# Fitting a nanobody to the rings and charges of phage tail protein X

How do you grip a surface where aromatic rings sit among acidic side chains? Rings offer nonpolar area to bury, while carboxylates are costly to strip of water unless they gain a polar partner. That is the problem posed by our target, phage tail protein X from Bacillota.

Here is the target sequence: MNNYDDYYDYETINGDTWDTISLDFYDDEGYSTEIMNENPKYIKVIIFDTGVKLKIPVIEEESKSTLPPWKRNDE

And here is the starting binder, a nanobody: EVKLVESGGGLVQPGGSLRLSCAASGSTIKPKIMGWYRQTPGKQRDLVADILINGATRYGDSVKGRFTISRDNTKNTVYLQMNSLKPEDTAVYYCYGLLSPDLDYWGQGTQVTVSS

The two are predicted to dock like this:
């Protein structure tokens, strides 16, 4: 099921984890589950090799922007 | 101050190709996001494609499979290869760059016209 309106296509590098990818895209490791849910084929991966293609959701919680969540300033 | 310099627009026949370029200057920090939006008269501005510094890409639905975005981080330049152009691709194409959450920049726009 497609839970989001938009996604980035990302290709992993050696040593990526769900947490480091979450941190890279969202400035918060806490979105790793959201990424995993959109990539169920790889849910058992702990540490990625280079070349795995993932869909990274654009997460907007009543967002003012279509940009990644780190672009929504707390201020 | 960051400045976005666009090139590559023009007139092309349906089925043709164009390549747009946009270079960011005036910043020592590479933009986190670079990309392209387009707008036709009387319509809202739409995402065409963007690309993050880490290489992640995003495309608008109407251009997937026809357009390819790429980025040269050493030159802070984003490219849009537009293939299989259709009349509905006619628009002003704006370069976009995001340097930080509250600091973004737009180019002046370049006209792309697809007509026989």
């Amino acid at each position: 099921m497609n839970n989001y309106d938009d996604y980035y296509d990302y290709e992993t590098i050696n040593g990526d984890t769900w947490d480091t990818i979450s941190l890279d895209f969202y400035d918060d490791e806490g979105y790793s589950t959201e990424i995993m849910n959109e990539n169920p084929k790889y849910i058992k991966v702990i540490i990625f090799d280079t070349g795995v293609k993932l869909k990274i959701p654009v997460i907007e919680e009543e967002s003012k922007s279509t940009l990644p969540p780190w672009k929504r300033n707390d201020e | 101050e960051v400045k976005l310099v666009e090139s590559g627009g023009g007139l092309v026949q349906p089925g043709g190709s164009l390549r747009l370029s946009c270079a960011a200057s005036g910043s020592t920090i590479k933009p986190k996001i670079m990309g392209w939006y387009r707008q036709t008269p009387g319509k809202q501005r739409d995402l065409v494609a963007d690309i993050l510094i880490n290489g992640a890409t995003r495309y608008g639905d109407s251009v997937k499979g026809r357009f390819t975005i790429s980025r040269d981080n050493t030159k802070n330049t984003v490219y849009l290869q537009m293939n299989s152009l259709k009349p509905e691709d006619t628009a002003v194409y704006y370069c976009y760059g995001l340097l930080s959450p509250d600091l973004d920049y737009w180019g002046q726009g370049t006209q792309v016209t697809v007509s026989s």

We number each chain sequentially, without an antibody numbering scheme. Every structure and binding effect here, however believable, is computed and has not been measured. Each candidate mutates the baseline, meaning the best binder so far, and is compared with it.

## 1. N54L

We begin in the binder's CDR2 loop, where N54 rests against target Y10 and F25 and hydrogen-bonds to target D24. Leucine here is predicted to weaken binding, and the model cannot place the mutant reliably. Leucine is similar in size but has no side-chain hydrogen-bond donor, so the lost bond is a likely cause.

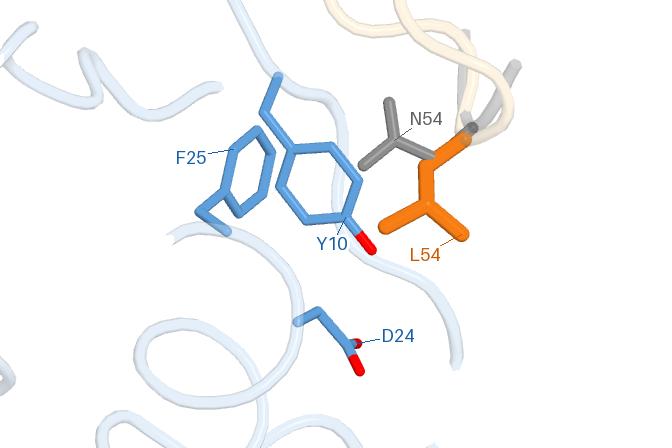
N54L beside target Y10, D24 and F25, with the old side chain gray, the new one orange and target residues blue. Each close-up shows one of several predicted models, with close polar atoms joined by dashes; a bond that most other predictions lack is treated as absent in the text.

## 2. N54L+Y96F+D102T

Now N54L comes with two CDR3 mutations, at Y96, which grazes target K71, and D102, which grazes target N73. Predicted affinity falls sharply, and no dependable pose emerges. The drop exceeds that of N54L alone, suggesting a further cost from one or both additions.

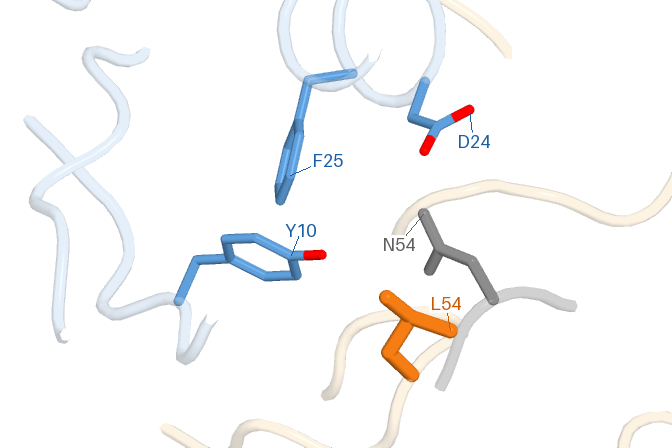
N54L with target Y10, D24 and F25.

## 3. D102V

Next, valine alone replaces the aspartate that brushes target N73. Predicted binding is essentially unchanged, so we keep the baseline. Valine does settle against N73, but this peripheral contact seems to matter little.

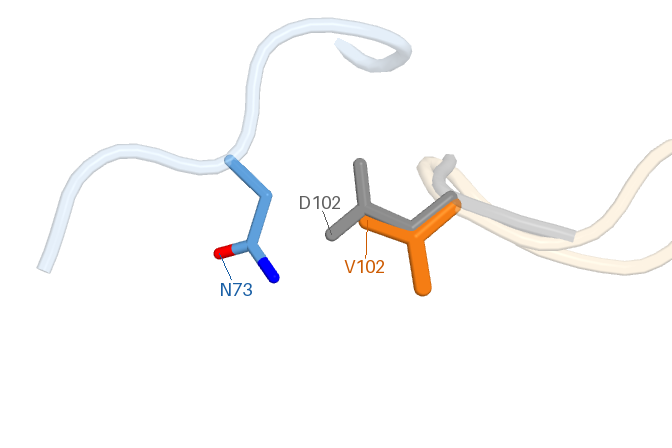
D102V next to target N73.

## 4. L52I+R58F+L98I

Binder L52 lies against target Y8 and F25, and L98 against target W70. Binder R58 forms a salt bridge with target D6 and a hydrogen bond with Y8. This triple mutant is far less likely to bind, by the model, and its position is uncertain. Phenylalanine can make neither of arginine's polar bonds, though the two isoleucines may share the blame.

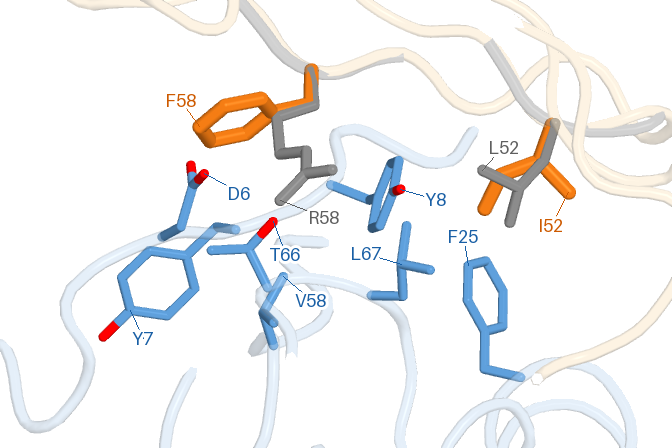
R58F and L52I overlaid on the baseline pose, near target D6, Y8 and F25.

## 5. K32S

In CDR1, K32 leans on target W70. Serine makes a poorer predicted binder, without a trustworthy pose. Lysine's long chain can cover an indole ring, and serine is probably too short for that.

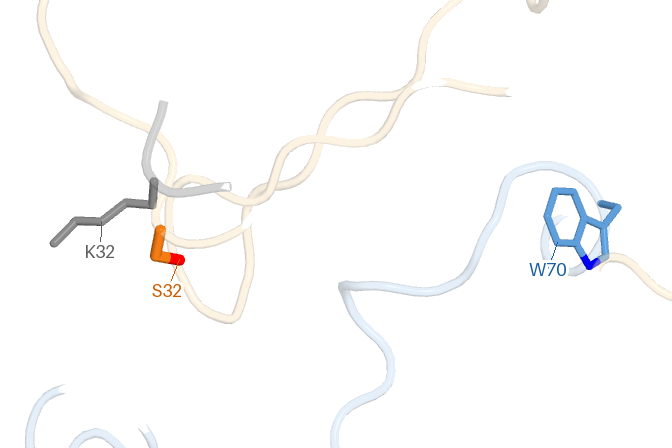
K32S beside target W70.

## 6. N54S+A56L+P101R

Along with N54, the partner of target D24, we change A56, which nestles among target Y8, Y10 and F25, and P101 in CDR3, which has no lasting contact. Together the mutations are predicted to destabilize the complex severely. No clear pose remains to inspect, but leucine may crowd the space that alanine fits.

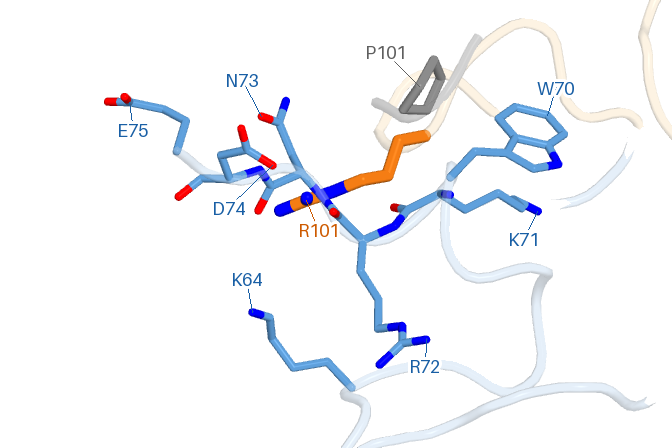
P101R overlaid on the baseline pose, near target W70, K71 and R72.

## 7. D50F+Y96I+D102M

Binder D50, in CDR2, touches and hydrogen-bonds to target Y8, while Y96 and D102 only skim target K71 and N73. The result is a much poorer predicted binder that the model cannot dock with confidence. Losing the bond to Y8 is a plausible reason, although nothing isolates it.

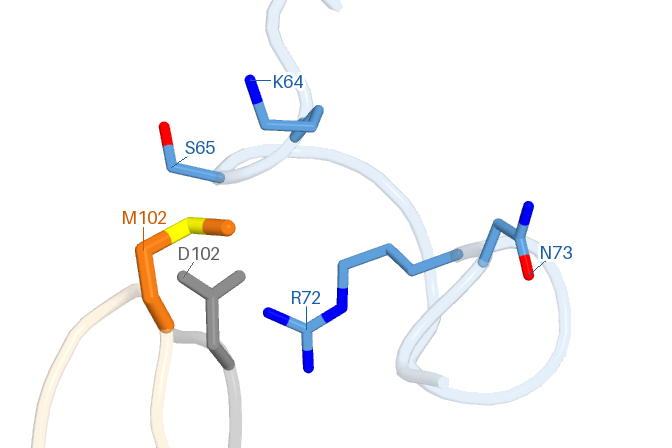
D102M among target K64, S65, R72 and N73.

## 8. K32E+R58K+D102L

Here we reverse the charge of K32, beside target W70, shorten R58, which holds target D6 and Y8, and replace D102 near target N73. Predicted affinity falls, and the pose is unresolved. An added carboxylate may suit this acidic target badly, and lysine may not bridge two partners as arginine does.

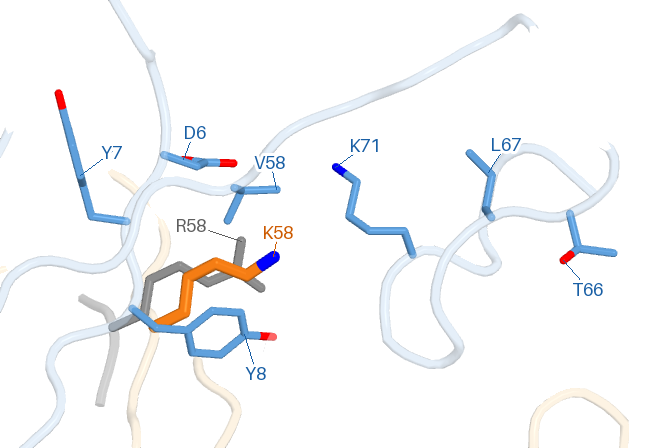
R58K with target D6, Y7 and Y8.

## 9. L52K+A56N+R58Y

All three of these CDR2 positions touch target Y8, with L52 and A56 also meeting target F25 and R58 pairing with target D6. The combination is predicted to weaken binding greatly, leaving no credible pose. Putting polar groups among the rings while removing a salt bridge could explain that.

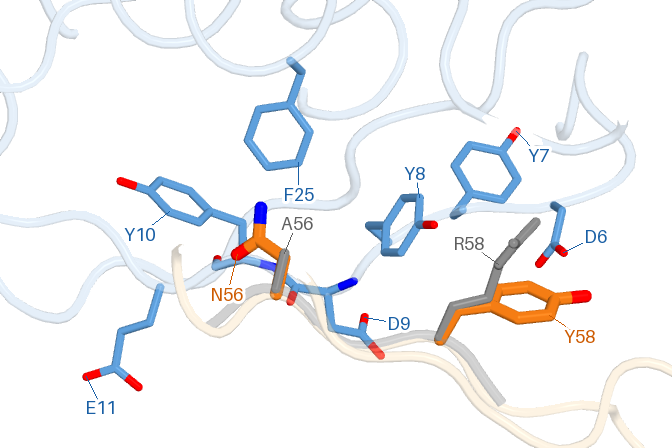
R58Y and A56N overlaid on the baseline pose, near target D6, Y8, Y10 and F25.

## 10. L52G

What if we simply delete the leucine side chain that meets target Y8 and F25? By the model, the nanobody becomes much less likely to bind and has no settled placement. Glycine presumably leaves a gap against the rings and loosens the loop.

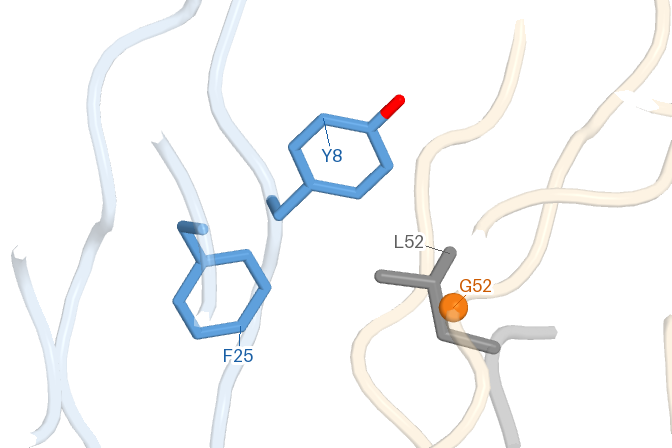
L52G beside target Y8 and F25.

## 11. P101G

Glycine now replaces binder P101, which makes no steady contact. Predicted affinity rises, and this becomes our baseline. Glycine finds no lasting partner either, so contacts do not explain the gain; perhaps a more flexible CDR3 helps in this pose.

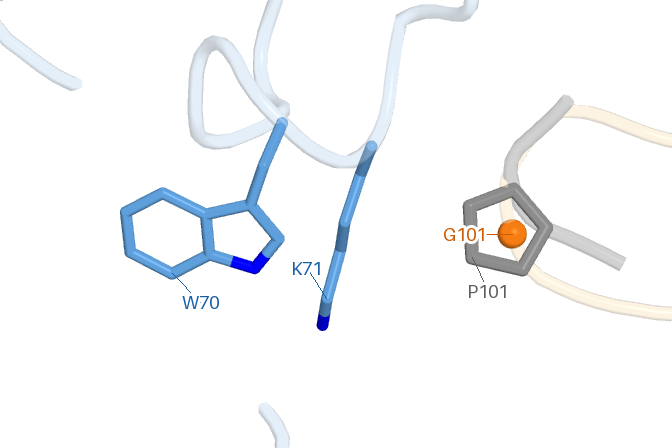
P101G near target W70 and K71.

## 12. L98R

In the new baseline, binder L98 has no consistent partner. Arginine leaves predicted affinity about level, and we do not keep it. R98 also lacks a steady contact, although the pose shifts and binder K32 gains a salt bridge to target D27.

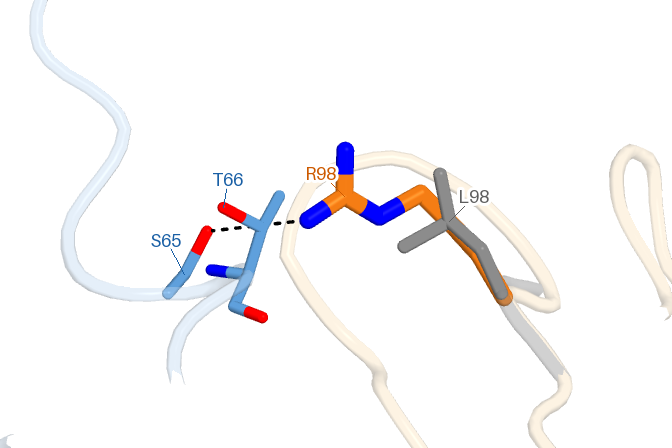
L98R near target S65 and T66, with the baseline overlaid on the candidate's pose.

## 13. N54R+A56G+R58N

Back in CDR2, N54 bonds to target D24, A56 sits among the target's rings, and R58 holds target D6 and Y8. Changing all three is predicted to destabilize the complex badly, and no reliable pose appears. Several contacts are at risk together, so we cannot single out a cause.

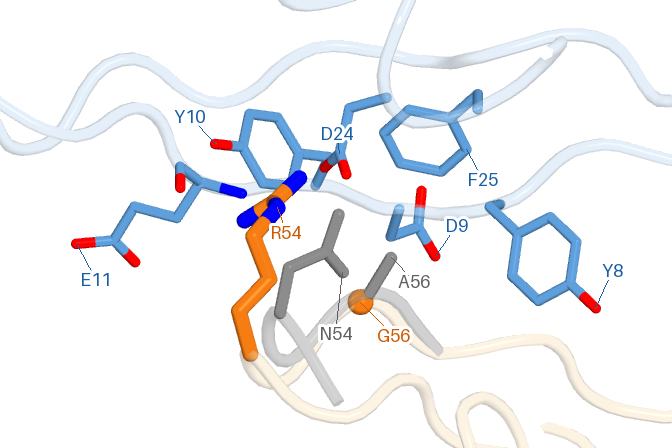
N54R and A56G overlaid on the baseline pose, near target Y8, Y10, D24 and F25.

## 14. L52V+L98R+G101P

We trim L52, which touches target Y8 and F25, and place arginine at 98 and proline at 101, two positions currently without steady partners. This set is predicted to strengthen binding greatly, and it becomes the baseline.

The pose shifts. V52 keeps both rings, and R98 forms a salt bridge with target E60. P101 now meets target Y26, Y31, I59 and E61, with a backbone hydrogen bond to E61. Binder K32 reaches target D24 and pairs with D27. In exchange, N54 loses its hydrogen bond to D24, and A56 leaves Y8 and Y10.

Notice that L98R alone was neutral and that proline had no partner at the start. The mutations may work together, with the smaller valine letting CDR3 engage, but valine is never tested alone.

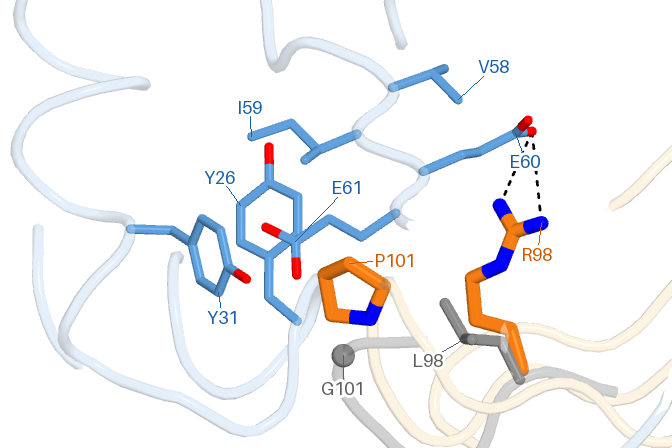
G101P and L98R with target Y26, Y31, I59, E60 and E61, the previous baseline overlaid on the new pose.

## 15. V52R+P101S+L103N

Binder V52 covers target Y8 and F25, P101 sits against target Y26, Y31, I59 and E61, and L103 touches target S65. This candidate is a poorer predicted binder. In a shifted pose, R52 still meets both rings and hydrogen-bonds to the F25 backbone, but S101 and N103 have no steady partners. The lost CDR3 contacts probably outweigh the gains in CDR2.

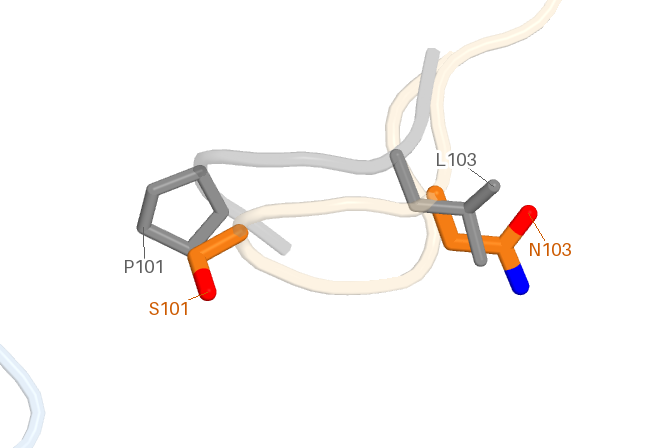
P101S and L103N, with the baseline overlaid on the candidate's pose and no target residue near enough to draw.

## 16. P101S

Now we change only the proline that faces target Y26, Y31, I59 and E61. Predicted affinity plunges. Serine keeps none of those contacts, and the pose moves, pulling binder V52 off target F25. Proline's rigid, nonpolar ring seems to anchor this arrangement, though it was dispensable in the starting one. The milder loss in candidate 15 suggests that V52R or L103N partly compensates.

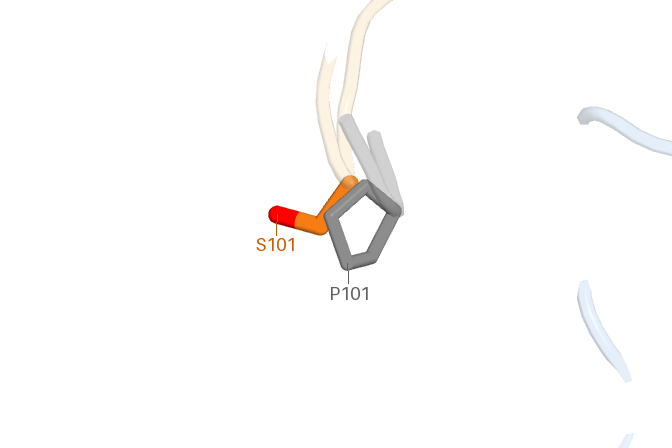
P101S, with the baseline overlaid on the candidate's pose and no target residue near enough to draw.

## 17. I33A+D50L+S100Y

Binder I33, in CDR1, and D50 both contact target Y8, the latter with a hydrogen bond, while S100 in CDR3 grazes target Y26. The mutant is far less likely to bind, by the model, and has no convincing pose. Stripping two contacts from Y8 may be responsible, though the bulky new tyrosine could contribute.

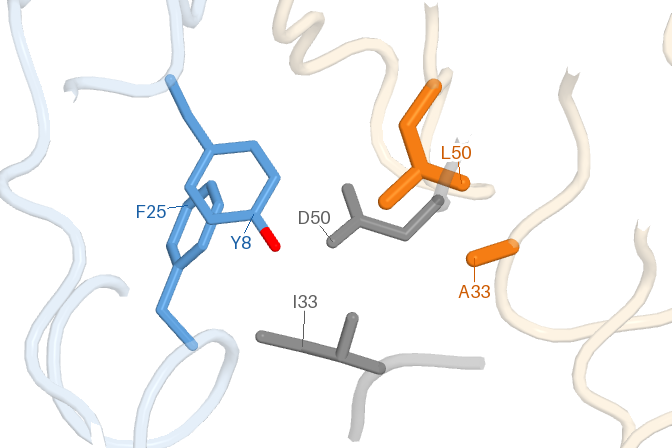
D50L and I33A beside target Y8 and F25.

## 18. T57V

T57, in CDR2, only brushes target Y8. Valine makes no appreciable difference to predicted binding, and the baseline stands. It has the same shape and the same glancing contact, so the hydroxyl appears unnecessary.

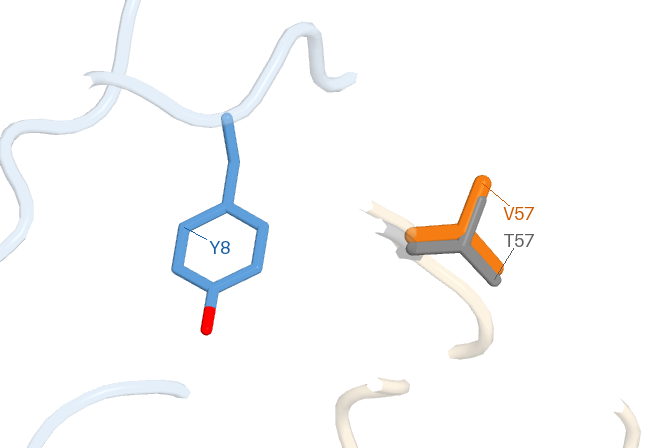
T57V next to target Y8.

## 19. I33T+L103Y+D104S

Binder I33 rests on target Y8, L103 touches target S65, and D104 hydrogen-bonds to S65 through the backbone. These mutations are predicted to weaken binding. Y103 contacts target K64 as well as S65, and S104 adds a backbone bond to target T66, but T33 only skims Y8 and F25. Looser packing at Y8 may cost more than the new contacts return.

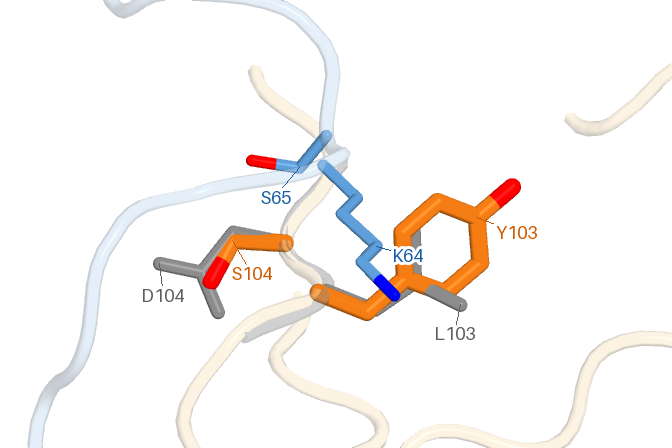
D104S and L103Y with target K64 and S65.

## What this target wants from a binder

The best design is candidate 14, a far better predicted binder than the start, with a moderately confident modelled interface. Because proline returns at 101, it differs from the start only by L52V+L98R.

Here is its sequence: EVKLVESGGGLVQPGGSLRLSCAASGSTIKPKIMGWYRQTPGKQRDLVADIVINGATRYGDSVKGRFTISRDNTKNTVYLQMNSLKPEDTAVYYCYGRLSPDLDYWGQGTQVTVSS

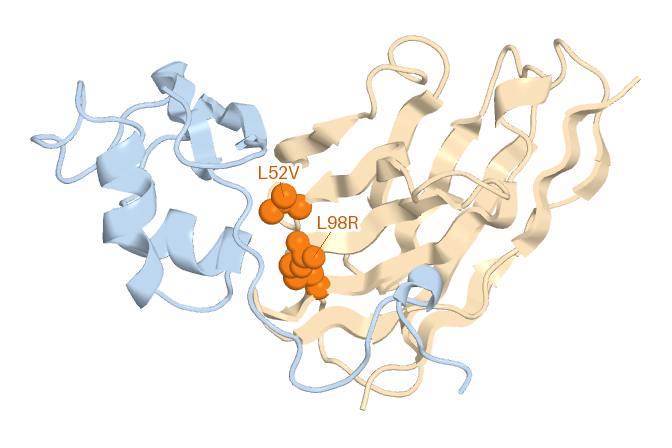
The final complex, with the target pale blue, the binder pale orange and side chains that differ from the start as orange spheres.

The predictions favor close cover for target Y8 and F25: an aliphatic side chain at binder 33, valine at 52, a small residue at 56, and D50 hydrogen-bonding to Y8. Asparagine suits 54, beside target Y10, D24 and F25. Around these rings, they favor positive charges, with binder K32, R58 and R98 paired to target D27, D6 and E60. Several of these preferences rest on combined mutations.

In the final pose, the clearest requirement is proline at binder 101, against target Y26, Y31 and I59. Binder residues 101, 102 and 104 add backbone hydrogen bonds to target E61, K64 and S65. Framework residues Y37, R45, Y94 and W106 surround target W70, although no candidate tests them.

The predictions argue against glycine at binder 52, leucine at 54, and serine at 32 or 101, and they caution against giving up the polar bonds of D50 and R58. Above all, they favor judging each side chain within its pose, because a residue that touches nothing in one arrangement can anchor another.